Scientist: The target is a serine hydrolase domain-containing protein from leotiomyceta: MRFLCLHGKGTSAAIFKTQTATFRYKLDDSITFEFVDGLFPSEPAPDVSYFYAPPYYAWWEGNNTPASVRTSHTWLLSKLARDGPYDGVLLFSQGCSVIASFLLYHQATNPTSPPPFKVAIFICGGIPLPILEDLGANVSQKAHDWDQKTRVLLREKNTDAVAILSAGHDRWGSSAKDDTAEKAESNDPGAIMNNPHDVFGLDTTQFSEQSKIQIPTVHIYGAKDPRRPASLQLACLCRAEVRKTYDHGGGHDIPRRKDISEAIAELVGWSVKMAEGDEGI

The starting minibinder is: SLEKVIELLRIVRAQTEYIAEQIEDIIEIAESGKASKNELLEEVEYLAQQIKIKGKTVQKVIDELK

The predicted pose of the binder on its target:
Amino acid sequence: MRFLCLHGKGTSAAIFKTQTATFRYKLDDSITFEFVDGLFPSEPAPDVSYFYAPPYYAWWEGNNTPASVRTSHTWLLSKLARDGPYDGVLLFSQGCSVIASFLLYHQATNPTSPPPFKVAIFICGGIPLPILEDLGANVSQKAHDWDQKTRVLLREKNTDAVAILSAGHDRWGSSAKDDTAEKAESNDPGAIMNNPHDVFGLDTTQFSEQSKIQIPTVHIYGAKDPRRPASLQLACLCRAEVRKTYDHGGGHDIPRRKDISEAIAELVGWSVKMAEGDEGI
Amino acid sequence: SLEKVIELLRIVRAQTEYIAEQIEDIIEIAESGKASKNELLEEVEYLAQQIKIKGKTVQKVIDELK
């Protein structure tokens, strides 16, 4: 099983490789991961330079317009032609946006053709709202307001999101984050998705089941991540029968704590079984 | 300023705690027997980069106090 791995804006293949090490080494050796750098040099994500050396990359330049996002899709098609096939994708933040938008465009334009991936693992990421508008969705001002507010919060130091990129805090700080993870894990993510007309302002009923992402998906997010609304919006655009969610209780990061790493490894294992089995798409 | 010194020292504390956790991760990975020598070397080389970054942050504390 070969996974193609796309990092978040302002990080790198090397950073994503070390961020995922603690769960990757719990997996069977037959599961392999290929980490690739983004297309453009980038400033580091907030606080990243305190923990990780340059260089840092992004998947497109400027704002997340359909034109900018499609530059990443042109690259992806070339990457698949040169180095494919891949069985799955492992994705963080902006990397999620590359693949989620690609799969939604694929479903809209080639609904009878299988996509180039059998499974997707989304960590702390969503679909850019301009992509949904380009696909014909009506995106409310409420959804745009949530998107803008949460992007501002992610850039500010008043959240755990960027400090949690270190993941080390979770291991020595066994206080509020552990309590939050327990509370978040006890909360049914389906309860939030039980109002499909208003997932943080997004009316997901605009998307037919046929227009959703059809492959098995895993959605990993943090209770303290300002971008959690975007992760839940993405989950609602994936086929529920073959979807799993996991709240790690942290911020905009991949916590390395043993119990979290074991849970993520189990979800990766599930995705491999779904990709190998005839579990139904 | 003293506020900046305190902020930088909080960052050094966070870097130190992160490095300690990464060392424990590498030990666990090594004890598992699942990582190759080259994979362990990559993790240790990354640890060395993080130690160097902490050293630069401590130097900023020193410079702010001068």

Colleague: Every structure and outcome here is computed, with prediction standing in for an assay.

Scientist: What does arginine in place of Tyr18, in the binder's first helix, do?

Colleague: The candidate is predicted to bind more tightly and becomes the working design. Tyrosine lies against the target's Phe51, Tyr52, Ser166, Trp172 and Arg256. Arginine keeps the Phe51 contact and a hydrogen bond to Tyr52, while binder Glu21 now meets Arg256. The contacts don't readily explain the gain, especially as the new positive charge sits near that of Arg256.

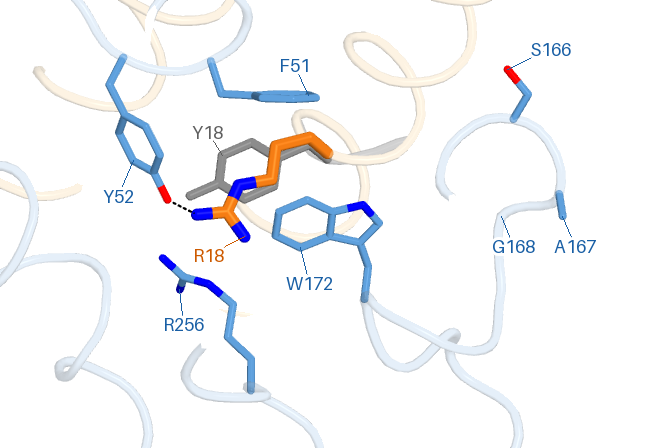
Arginine (orange) in place of binder Tyr18 (gray), with target residues in blue, including Phe51, Tyr52, Trp172 and Arg256. Each close-up shows one of several predicted models, with close polar atoms joined by dashes; a bond that most other predictions lack is treated as absent in the text.

Scientist: And phenylalanine in place of that Arg18?

Colleague: It is predicted to bind more weakly, so arginine stays. The ring touches the target's Phe51, Tyr52 and Arg171 but cannot make the hydrogen bond to Tyr52, and binder Glu21 parts from target Arg256. Hydrophobic contact alone seems a poor substitute for a polar tip here.

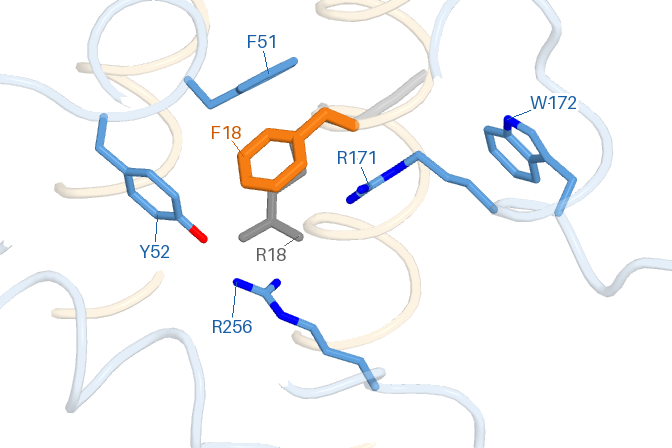
Phenylalanine in place of binder Arg18, with target Phe51, Tyr52, Arg171, Trp172 and Arg256.

Scientist: How about histidine in place of Glu24, further along that helix?

Colleague: Predicted binding is about the same, and glutamate stays. Neither side chain has a lasting contact with the target. Elsewhere, binder Arg18 meets target Arg256 and binder Ser32 meets target Tyr25, while the salt bridge from binder Glu28 to target Lys26 disappears. Those shifts may offset one another.

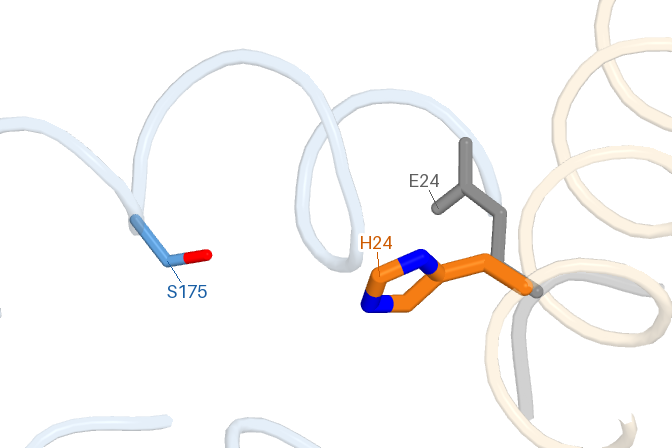
Histidine in place of binder Glu24, with target Ser175.

Scientist: What happens with lysine in place of the binder's Arg18?

Colleague: That candidate is predicted to bind about as tightly, so the working design keeps arginine. Lysine preserves the contact with target Phe51 and the hydrogen bond to target Tyr52, and binder Lys34 gains a hydrogen bond to the backbone of target Lys26. Lysine and arginine are both long, flexible and positively charged, which probably lets either fill this role.

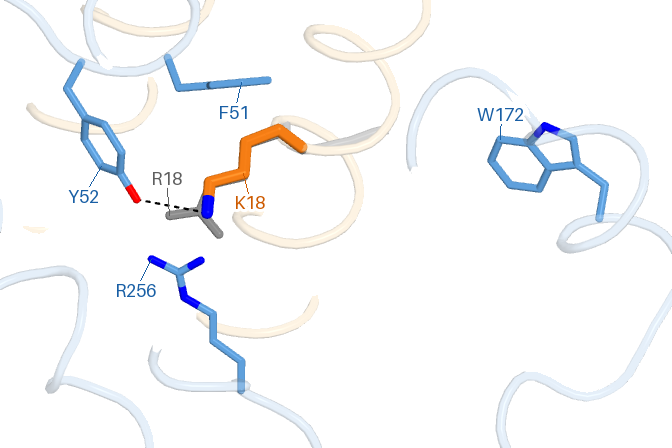
Lysine in place of binder Arg18, with target Phe51, Tyr52, Trp172 and Arg256.

Scientist: And valine in place of Glu7, early in the binder's first helix?

Colleague: The prediction is essentially unchanged, and the substitution is left behind. Glutamate only grazes target Val162, and valine has no consistent partner. There appears to be little to gain or lose by removing this charge.

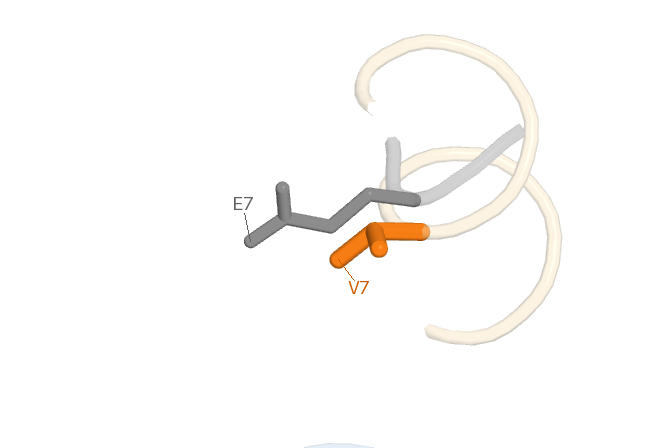
Valine in place of binder Glu7, with no target residue near enough to be drawn.

Scientist: In the binder's second helix, what about tyrosine in place of Gln50?

Colleague: Predicted binding holds level, so glutamine remains. Where glutamine just brushes target Phe51, tyrosine rests against both Phe51 and Tyr52 and hydrogen bonds to the latter. Binder Arg18 and Gln49 also gain contacts, but binder Ala14 loses target Phe51, binder Ile53 loses target Ala53, and the salt bridge from binder Asp25 to target Arg256 breaks. The large ring may cost as much elsewhere as it gains locally.

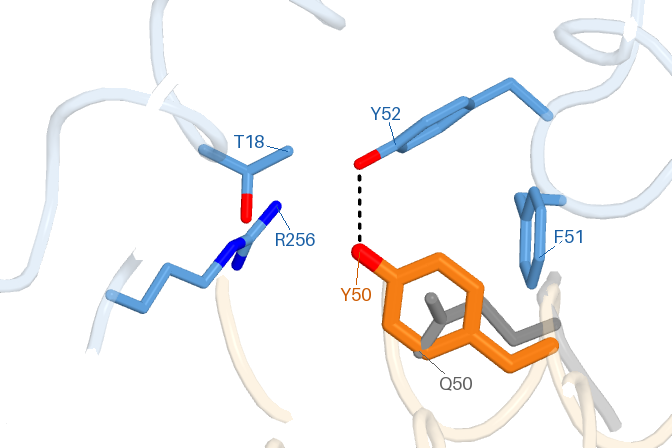
Tyrosine in place of binder Gln50, with target Thr18, Phe51, Tyr52 and Arg256.

Scientist: What comes of arginine in place of Ile29, late in the binder's first helix?

Colleague: This one is predicted to bind far more weakly, and isoleucine is kept. Isoleucine sits against the target's Ala21 and Tyr25, whereas arginine holds only Tyr25. Binder Glu21 also loses target Arg256, and binder Glu43 loses its hydrogen bond to target Thr18. A patch made of a methyl group and an aromatic ring probably suits a compact hydrophobic side chain better than a long charged one.

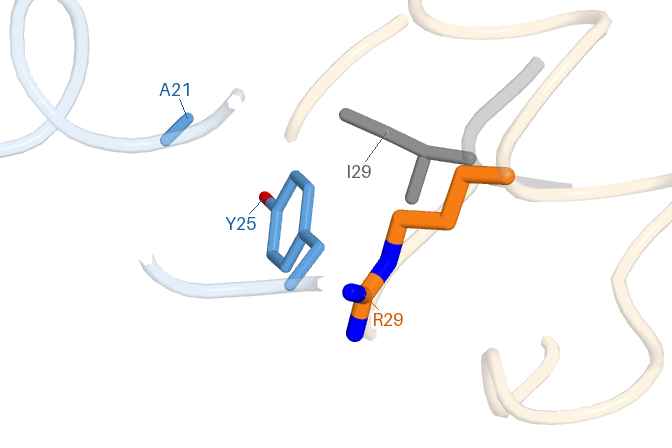
Arginine in place of binder Ile29, with target Ala21 and Tyr25.

Scientist: And tyrosine in place of Lys34, in the binder's loop?

Colleague: Much weaker binding is predicted, so lysine stays. Lysine skims the target's Tyr25, Lys26 and Asp29, while tyrosine skims only Tyr25 and Asp29. Binder Ala14 also comes away from target Phe51. These small differences don't account for so large a drop.

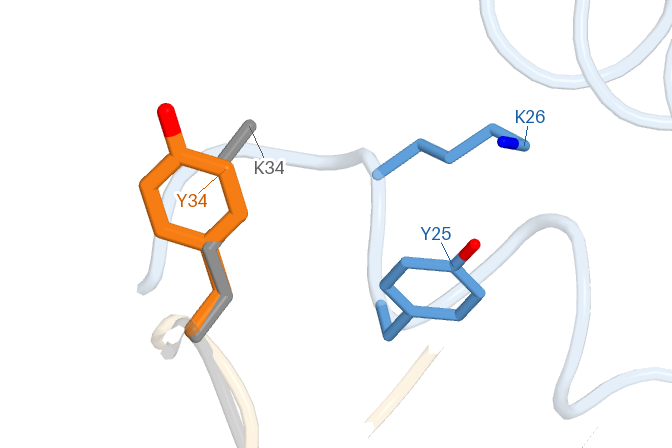
Tyrosine in place of binder Lys34, with target Tyr25 and Lys26.

Scientist: How does valine in place of the binder's Arg18 fare?

Colleague: It is predicted to bind far more weakly and is set aside. Valine still touches target Phe51, but the hydrogen bond to target Tyr52 goes, as does the one between binder Glu43 and target Thr18. Valine is short and uncharged, and its branching near the backbone is unfavorable in helices; any of these could contribute.

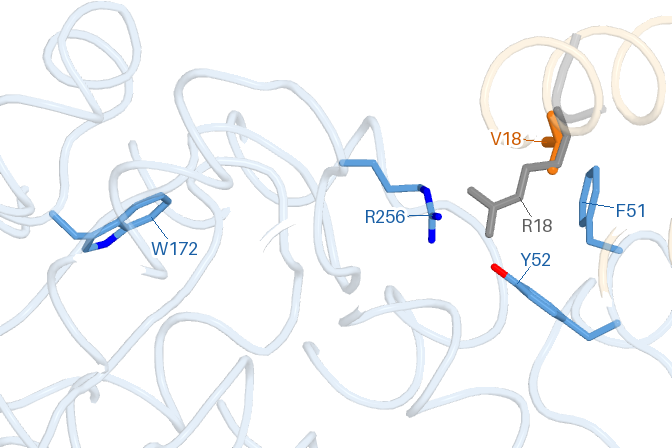
Valine in place of binder Arg18, with target Phe51, Tyr52, Trp172 and Arg256.

Scientist: What about leucine in place of the binder's Gln50?

Colleague: With leucine the candidate is predicted to bind more tightly, and it becomes the working design, retaining Arg18. Leucine settles against target Phe51, which glutamine hardly reaches. Binder Tyr46 and Gln49 gain hydrogen bonds to the target backbone at Phe51 and Ala53, respectively. Binder Glu43 trades target Thr18 for Tyr25, and binder Ala14 and Ile53 lose contact with target Phe51 and Ala53. Since tyrosine also reaches Phe51 without a benefit, a moderately sized, fully nonpolar side chain seems the better fit.

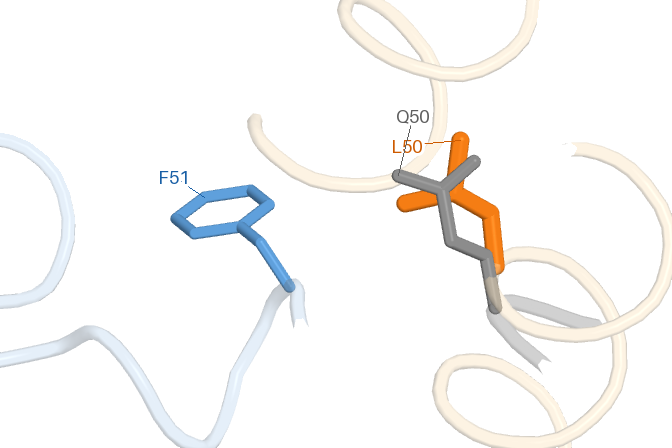
Leucine in place of binder Gln50, with target Phe51.

Scientist: And phenylalanine in place of Asp25, in the binder's first helix?

Colleague: Tighter binding is predicted, so this substitution joins the working design. Aspartate touches target Thr22 and forms a salt bridge with target Arg256. Phenylalanine gives up that bridge and spreads across the target's Ala21, Thr22 and Tyr25, while binder Glu21 and Ala35 lose contact with target Arg256 and Tyr25, respectively. Covering this largely nonpolar helix face is apparently worth more than the charge pair.

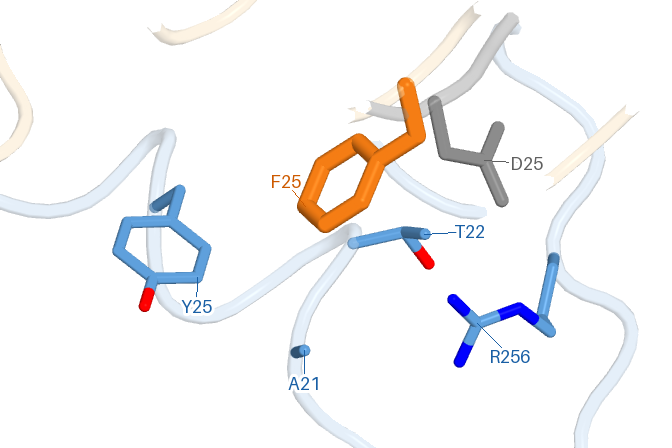
Phenylalanine in place of binder Asp25, with target Ala21, Thr22, Tyr25 and Arg256.

Scientist: Back in the binder's loop, what does isoleucine in place of Lys34 do?

Colleague: It makes no appreciable difference to predicted binding, and lysine is retained. Isoleucine turns a glancing contact with target Tyr25 into a fuller one, to no evident advantage. That also suggests the drop with tyrosine here isn't simply from losing the charge, although the working design differs between the two comparisons.

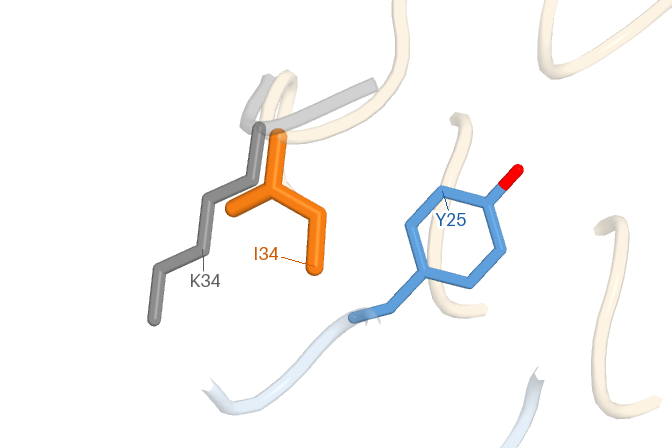
Isoleucine in place of binder Lys34, with target Tyr25.

Scientist: How about asparagine in place of the binder's Arg18?

Colleague: The candidate is predicted to bind more weakly, so arginine carries on. Both side chains touch target Phe51, and in this working design arginine no longer shows the hydrogen bond to target Tyr52, so the contacts leave the difference unexplained. Taken together, the variants at this position suggest that length combined with positive charge matters more than that bond, which the starting tyrosine also makes.

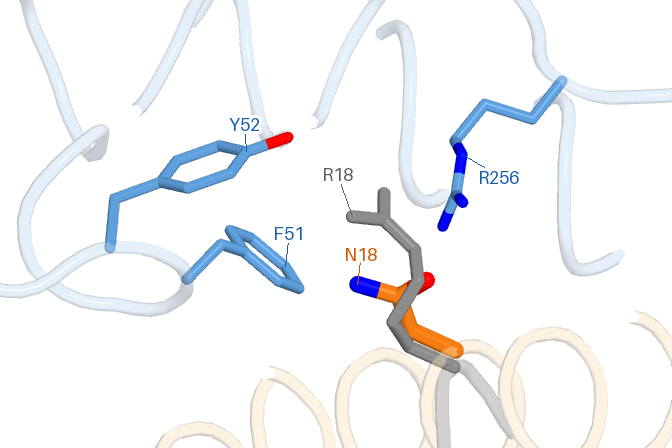
Asparagine in place of binder Arg18, with target Phe51, Tyr52 and Arg256.

Scientist: And arginine in place of the binder's Phe25?

Colleague: Predicted binding weakens, and phenylalanine stays. Arginine keeps target Thr22 but leaves Ala21 and Tyr25, lying instead against the like charge of target Arg256. Binder Glu28 gains a salt bridge with target Lys258. Uncovering the helix face, perhaps along with charge repulsion, likely outweighs that gain.

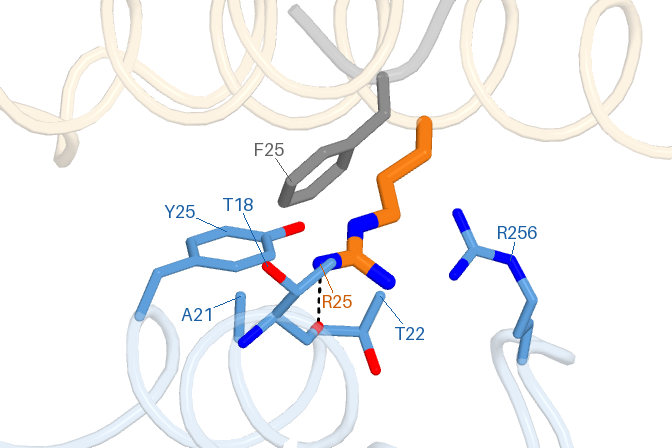
Arginine in place of binder Phe25, with target Thr18, Ala21, Thr22, Tyr25 and Arg256.

Scientist: What happens with histidine in place of Gln49, in the binder's second helix?

Colleague: The two are predicted to bind similarly, so glutamine remains. Each lies against the target's Tyr52 and Ala53 and hydrogen bonds to the Ala53 backbone, so either polar side chain seems adequate. Binder Tyr46 loses its hydrogen bond to the backbone of target Phe51, and binder Ile53 loses target Phe51 and Tyr52, without a clear cost.

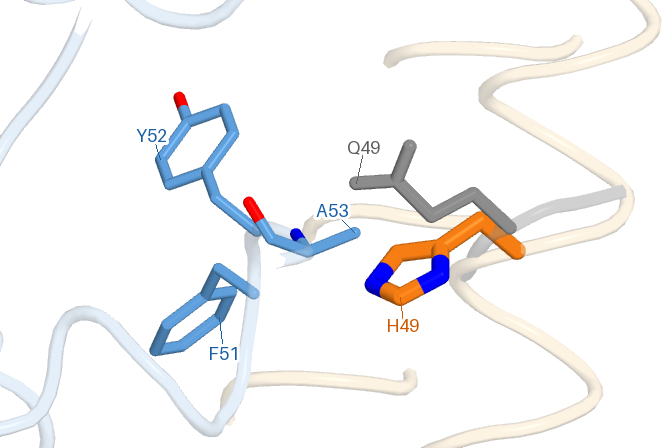
Histidine in place of binder Gln49, with target Phe51, Tyr52 and Ala53.

Scientist: And phenylalanine in place of Glu39, near the start of that helix?

Colleague: Binding is predicted to stay about where it is, and the working design keeps glutamate. Glutamate already meets target Tyr25, and the ring adds target Ala21. Binder Phe25 covers both, which may leave another ring little to contribute.

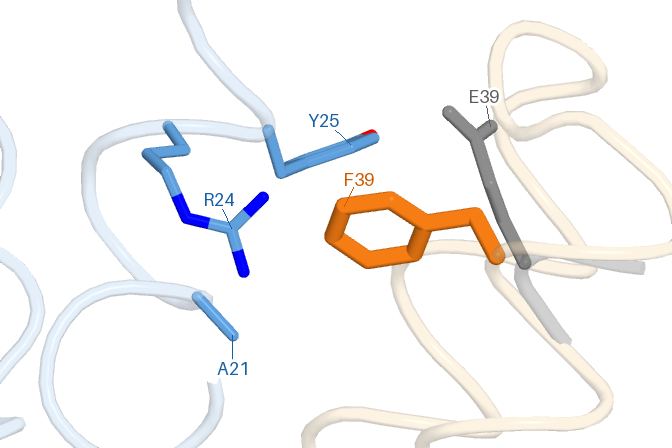
Phenylalanine in place of binder Glu39, with target Ala21, Arg24 and Tyr25.

Scientist: Which candidate ranks best overall?

Colleague: The one with arginine in place of Tyr18, phenylalanine in place of Asp25 and leucine in place of Gln50. It is predicted to bind far more tightly than the starting design, and its interface is modelled with confidence. Its sequence is: SLEKVIELLRIVRAQTERIAEQIEFIIEIAESGKASKNELLEEVEYLAQLIKIKGKTVQKVIDELK

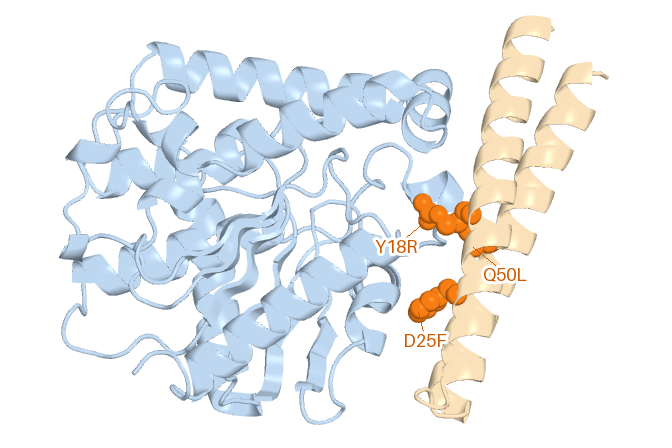
The whole final complex, with the target pale blue, the binder pale orange and the side chains that differ from the start as orange spheres.

Scientist: So what does this target want from a binder?

Colleague: The predictions favor covering two patches. One is the target's stretch from Tyr50 to Ala53, met by the binder's hydrophobic Ile11, Leu50 and Ile53, with binder Gln15, Tyr46 and Gln49 hydrogen bonding to its backbone. There, binder position 50 does better with leucine than with glutamine or tyrosine, and position 18 favors a long, positive side chain, arginine or lysine.

The other is the target's helix face of Ala21, Thr22 and Tyr25, where the predictions favor an aromatic ring at binder position 25 and a hydrophobic residue such as isoleucine at 29. Salt bridges flank it, from binder Glu28 to target Lys26 and from binder Glu42 to target Lys17, though no substitution tests them directly.

On the binder, the predictions argue against arginine at 25 or 29, against valine, asparagine or an aromatic ring at 18, and against tyrosine at 34. Extra hydrophobic contact from isoleucine at 34 or phenylalanine at 39 brings no predicted gain.